# Minibinder mutations at the RecR Toprim interface

A leucine on a short helical turn of the target reached into this interface and met side chains from several binder helices. The target was the Toprim domain of recombination protein RecR from Xanthomonas euvesicatoria pv. vesicatoria, and its partner was an 87-residue minibinder. All structures and binding changes described here were computed, not measured.

Target sequence: QQLCVVESPADRLAIEHATGYRGLYFILQGRLSPLDGIGPRELGLDRLGERLAAGEVTEMIIATNATVEGEATAHYLAQLARQHAVRPSRLAQGMP

Starting binder: QRLVTVEYEGERVTLPEDYYQFYYFYWLAASRRYMRENGGRVDSDEVFREIARKSDNPIVRVVFGALKDLYSDEEIIEKIEEEEAQQ

Structure prediction before any mutation:
């Protein structure tokens, strides 16, 4: 059971159209921005953690954007996944 | 919940540990971008100045200043490479 984490509904739509992925999604509540004071709670990561703890997810596909904020979020998400014995992977790196 | 205290230039900031982890990952991502743009080198002073220029929030200056002082440029490269190897 795979869970794809995206930054926006538009990103979900793009992935559905480009890849054929039909699994679960988690849409972040915004983007990581220490500069604007947007952290883990503002991104809804406590709710994501609860979903991972439920035990249905075995792989997290991280599809945040290739920005500093998106890469930072991806690092955090990978750590969160490992804390719950969920295998992290990245989707968007290297795609034009 | 656990709290982390950091200090830079005589100013101290205390924040939740999970927020500090976001600052740390932001620092790694900014350093990684710099590294890609600069032939594999990292100048942490310049990375810090770029971040601090974008915000007048003293918390940003203190936390990223402390992170800049925590690791040498070579150590931050090693941290970036270790994170990539564990992905």
């Amino acid at each position: 059971q795979q869970l794809c984490v995206v930054e926006s509904p538009a990103d979900r739509l793009a992935i559905e159209h480009a890849t054929g992925y039909r699994g679960l999604y988690f849409i972040l509540q915004g983007r990581l921005s220490p500069l604007d004071g947007i952290g883990p709670r503002e991104l809804g990561l406590d709710r994501l953690g609860e979903r991972l703890a439920a035990g249905e997810v075995t792989e997290m596909i991280i599809a945040t954007n290739a920005t500093v904020e998106g890469e930072a979020t991806a690092h955090y998400l990978a750590q969160l996944a490992r804390q719950h014995a969920v295998r992290p992977s990245r989707l968007a790196q290297g795609m034009p | 919940q656990r709290l982390v205290t950091v200090e830079y230039e005589g100013e101290r900031v205390t924040l939740p540990e999970d927020y500090y982890q976001f600052y740390y990952f932001y620092w790694l991502a900014a350093s990684r971008r710099y590294m890609r743009e600069n032939g594999g080198r990292v100048d942490s002073d310049e990375v810090f100045r770029e971040i601090a220029r974008k915000s007048d929030n003293p918390i940003v200056r203190v936390v990223f200043g402390a992170l800049k002082d925590l690791y040498s440029d070579e150590e931050i490269i090693e941290k970036i490479e270790e994170e990539e190897a564990q992905q």

Each mutant was made from the best binder so far, called the incumbent, which was replaced only where stated.

## Along helix 1

Phe25Thr replaced a binder ring that lay against the target's helical Ala72, His75, Tyr76 and Gln79. Introduced into the incumbent, it produced a predicted loss in binding. The mutant could not be placed reliably on the target, but threonine was probably too small to cover that helix face.

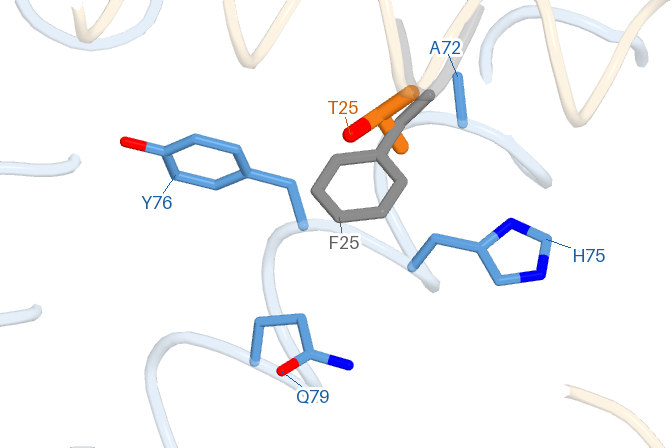
Phe25Thr, with the old side chain in gray, the new one in orange, and target Ala72, His75, Tyr76 and Gln79 in blue. Only one of the repeated predictions is pictured each time, with dashes for its possible hydrogen bonds; a bond that most other predictions lack is treated as absent in the text.

Ala29Arg lengthened a side chain that sat against target Val68, Glu71 and Ala72. Predicted affinity was reduced. The bound arrangement was again uncertain; arginine plausibly lacked room where a methyl group had fitted, despite the nearby glutamate.

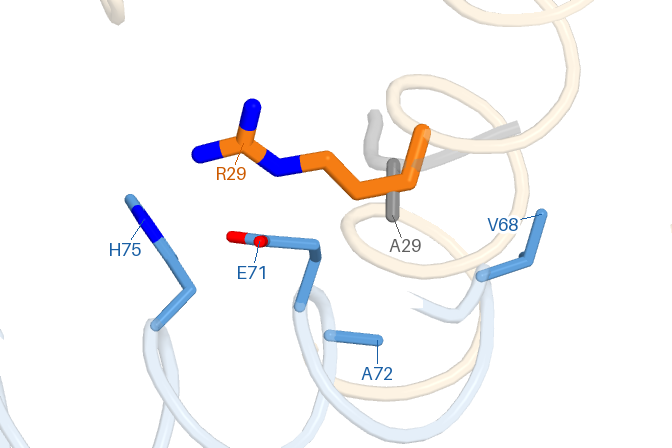
Ala29Arg beside target Val68, Glu71, Ala72 and His75.

Arg33Glu reversed the charge of a residue that touched target Val68 and hydrogen-bonded to the backbone of Ala66. In the modelled complex, the change was about affinity-neutral. Glutamate kept only the Val68 contact, while binder Tyr19 gained packing on target Arg41 and Glu42, and binder Gln87 bonded to target His75. The backbone bond seemed dispensable or compensated.

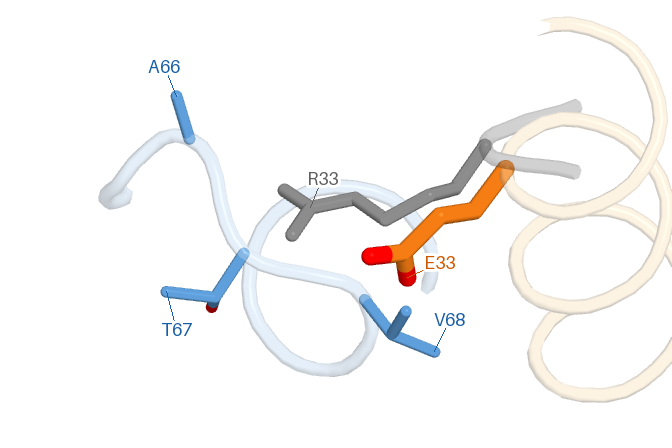
Arg33Glu near target Ala66, Thr67 and Val68.

Tyr19Thr removed a ring that rested on target Gly39 and Pro40 and hydrogen-bonded to Glu42. Its predicted effect on binding was roughly neutral. Threonine only grazed Pro40, and the backbone of binder Gln86 lost its bond to target Arg82, suggesting that these contacts contributed little.

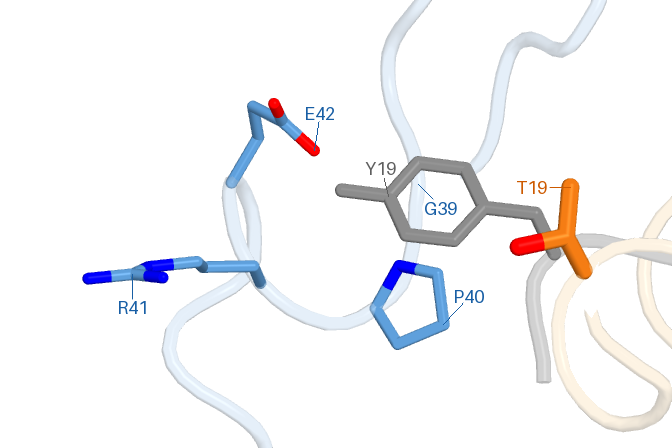
Tyr19Thr with target Gly39, Pro40, Arg41 and Glu42.

Tyr19Gln put a flexible amide in place of the same ring. It produced no net change in computed binding. Glutamine held no lasting contact, although binder Glu83 settled against target His75. The starting design apparently did not depend on this tyrosine.

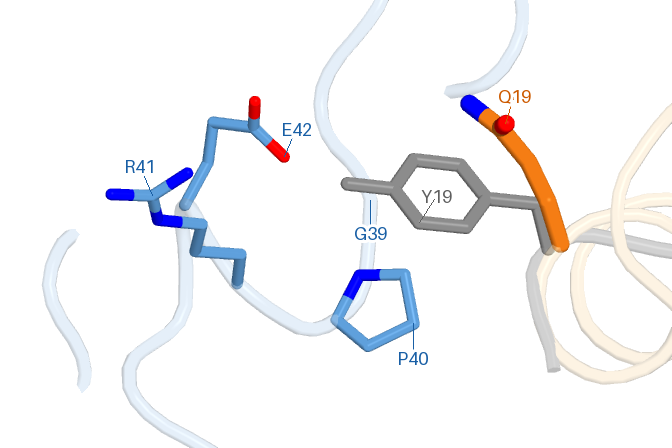
Tyr19Gln with target Gly39, Pro40, Arg41 and Glu42.

Arg33Asn shortened the residue that reached target Ala66 and Val68. Predicted affinity was essentially unchanged. Like glutamate, asparagine touched Val68 without bonding to Ala66, further evidence that the bond was optional.

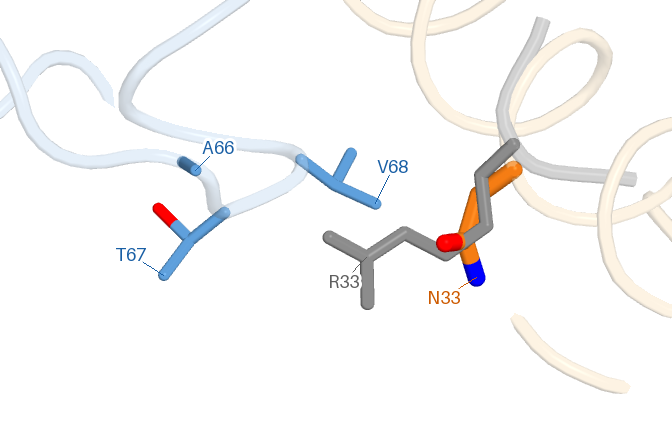
Arg33Asn near target Ala66, Thr67 and Val68.

## The flanks and the surrounding scaffold

Asn57Leu altered a binder loop residue that had no stable contact with the target. In the modelled complex, it was affinity-enhancing, and the mutant became the incumbent. Leucine packed against target Asp36, binder Ser55 hydrogen-bonded to the backbone of target Leu35, and binder Tyr19 leaned on target Glu42, while Gln86 lost its bond to target Arg82. Leucine may have helped seat the loop, extending the interface.

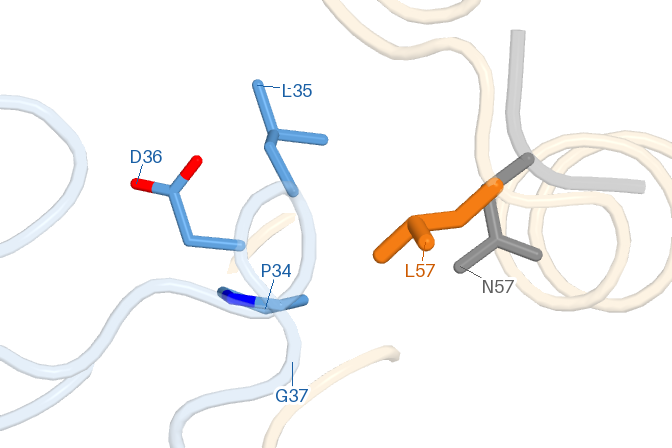
Asn57Leu beside target Pro34, Leu35, Asp36 and Gly37.

Arg33Ile replaced an arginine that now touched only target Val68. Introduced into the new incumbent, it produced a predicted loss in binding. Isoleucine kept that contact, and binder Arg32 gained a salt bridge to target Glu71, so the contacts did not explain the result. Since glutamate and asparagine had been tolerated, this helical position may have suited polar residues better than a β-branched hydrophobic one.

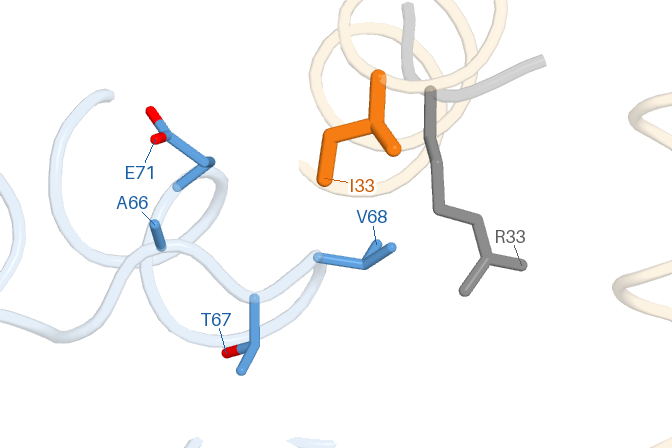
Arg33Ile near target Ala66, Thr67, Val68 and Glu71.

Leu3Met changed a residue on the binder's first strand with no persistent target contact. Its computed effect on binding was about neutral. Methionine also stayed off the target, which probably explained the indifference. The salt bridge from Arg32 to target Glu71 reappeared without evident benefit.

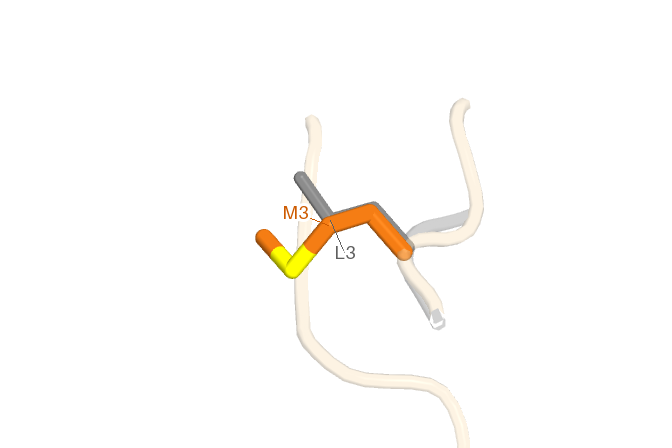
Leu3Met, with no target residue near enough to be drawn.

Val60Phe enlarged a helix 3 residue that touched target Leu35. It produced a loss in predicted binding. The ring reached both Pro34 and Leu35, but binder Ser55 lost its hold on Leu35 and binder Leu57 left target Asp36. The extra bulk likely displaced the loop, a cost that new polar contacts with target Arg41 and Glu71 did not repay.

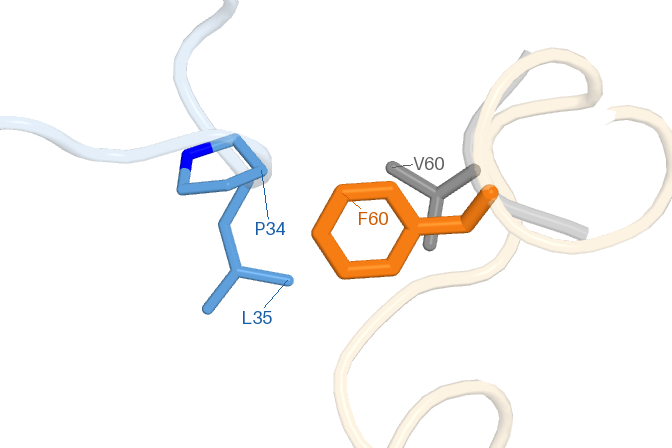
Val60Phe with target Pro34 and Leu35.

## Facing the target's His75 helix

Ala29Tyr put a large ring where alanine touched target Val68. Predicted affinity was sharply reduced. Tyrosine lay against target Glu71, Ala72 and His75, and both it and binder Glu83 hydrogen-bonded to His75. Taken with Ala29Arg, this suggested that a small residue let the helices sit closely, which mattered more than added contacts.

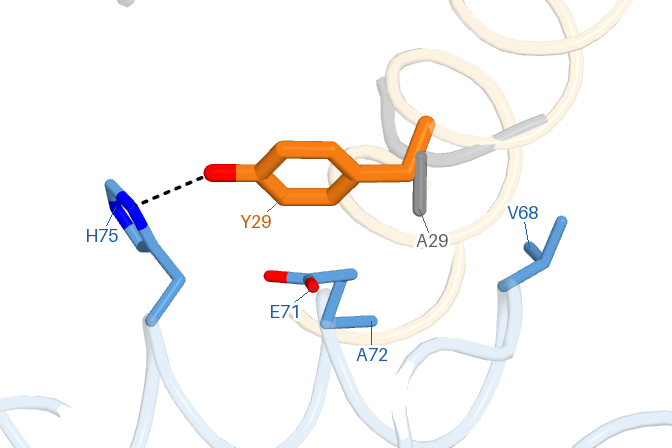
Ala29Tyr beside target Val68, Glu71, Ala72 and His75.

Glu83Leu removed the charge from a helix 4 residue resting on target His75. The change was affinity-enhancing in the model and joined Asn57Leu in the incumbent. Leucine kept the contact, while binder Gln1 and Gln86 gained hydrogen bonds to target Arg41 and Arg82, respectively. A nonpolar side chain may have covered the histidine without the cost of stripping water from a carboxylate.

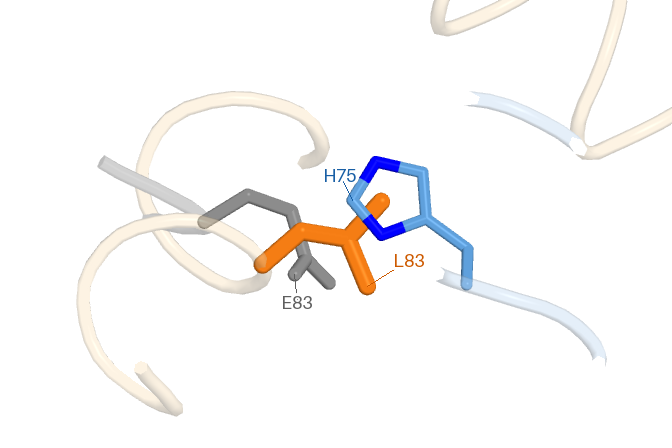
Glu83Leu with target His75.

Phe25Ile exchanged the ring spanning target Ala72, His75, Tyr76 and Gln79 for a branched aliphatic group. Its predicted effect on binding was strongly detrimental. Isoleucine no longer reached Gln79, binder Ala29 came away from target Val68 and Glu71, and Gln86 lost its bond, though binder Tyr26 gained one to target Glu69. As with threonine, a smaller β-branched residue seemed unable to replace the broad, flat ring.

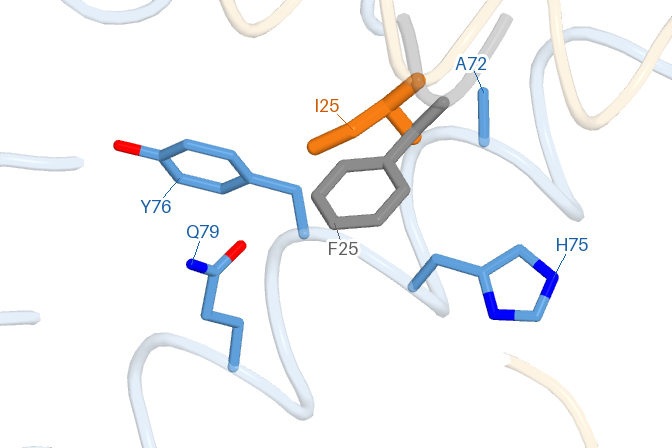
Phe25Ile against target Ala72, His75, Tyr76 and Gln79.

## Facing the target's Leu32 to Glu42 segment

Lys54Val shortened a helix 2 residue that lay along target Leu35. Introduced into the incumbent, it produced a computed loss in binding. Valine merely brushed Leu35, and although binder Phe64 gained contact there, wider shifts broke the salt bridge from binder Asp18 to target Arg41 and the Gln86 bond. Lysine's long hydrocarbon stem probably supplied reach that valine lacked.

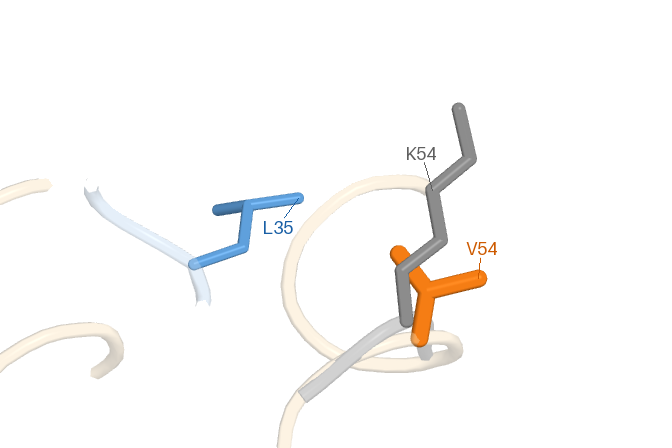
Lys54Val with target Leu35.

Tyr19Phe deleted the hydroxyl of a residue that now covered target Gly39 through Glu42 and hydrogen-bonded to Glu42. Predicted affinity was reduced. The ring moved to target Gly37, Ile38 and Gly39, and the Gln86 bond disappeared, despite gains at target Pro34 and Leu35. Because threonine and glutamine had been tolerated, losing the Glu42 bond was an incomplete explanation. The shifted ring may have been unfavorable, or this later incumbent may have relied more on tyrosine.

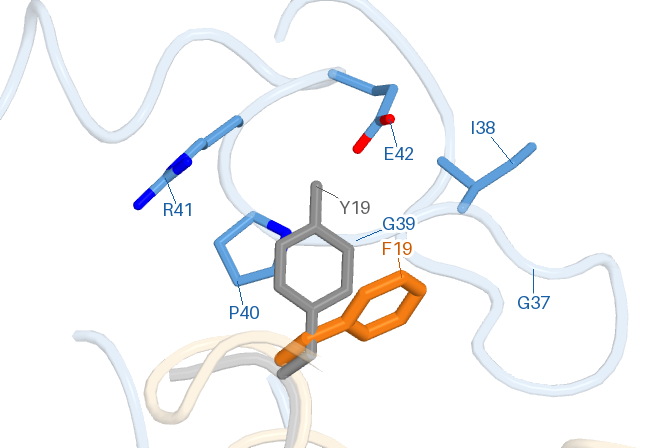
Tyr19Phe beside target residues Gly37 through Glu42.

Phe22Met replaced a helix 1 ring set among target Leu32, Ser33, Pro34, Pro40 and Ala72. In the modelled complex, it was strongly affinity-enhancing, and the mutant became the incumbent. Methionine touched target Leu32, Pro34 and Gly39, while binder Gln1 and Asp18 lost their polar links to target Arg41, and Ser55 its bond to target Leu35. The contacts alone did not account for the gain; a flexible thioether may have fitted this irregular surface with less strain than a rigid ring.

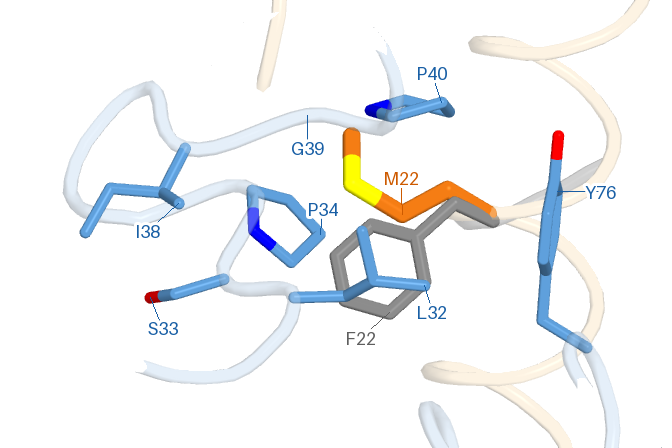
Phe22Met among target Leu32, Ser33, Pro34, Ile38, Gly39, Pro40 and Tyr76.

## The whole interface

The best design was Phe22Met/Asn57Leu/Glu83Leu, which had a confidently modelled interface and was predicted to bind far better than the start.

Final binder: QRLVTVEYEGERVTLPEDYYQMYYFYWLAASRRYMRENGGRVDSDEVFREIARKSDLPIVRVVFGALKDLYSDEEIIEKIEELEAQQ

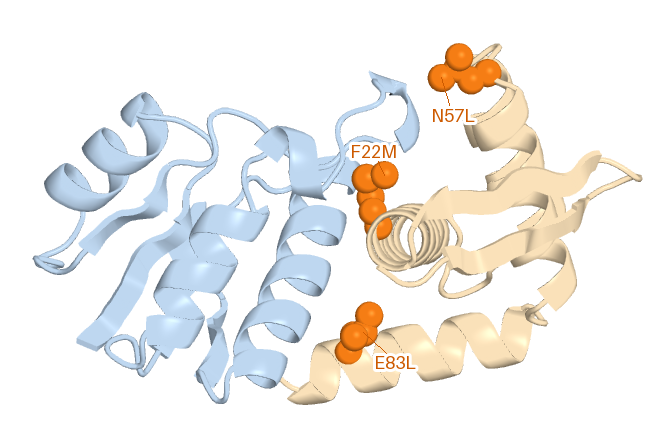
The final complex, with the target in pale blue, the binder in pale orange and the side chains that differ from the start as orange spheres.

The predictions favored an interface carried by binder helix 1: flexible, nonpolar Met22 against target Leu32 and Pro34, aromatic Phe25 across the His75 helix, and small Ala29 at the close approach. Binder Tyr26 spanned both target patches but was never varied. On the flanks, they favored leucine at binder positions 57 and 83, with long Lys54 and compact Val60 against target Leu35. Binder positions 19 and 33 tolerated the polar replacements tried.

The changes to avoid were smaller β-branched residues at 25 or 54, bulk at 29 or 60, isoleucine at 33 and phenylalanine at 19. Overall, side-chain fit appeared a better guide to predicted affinity than added hydrogen bonds or salt bridges.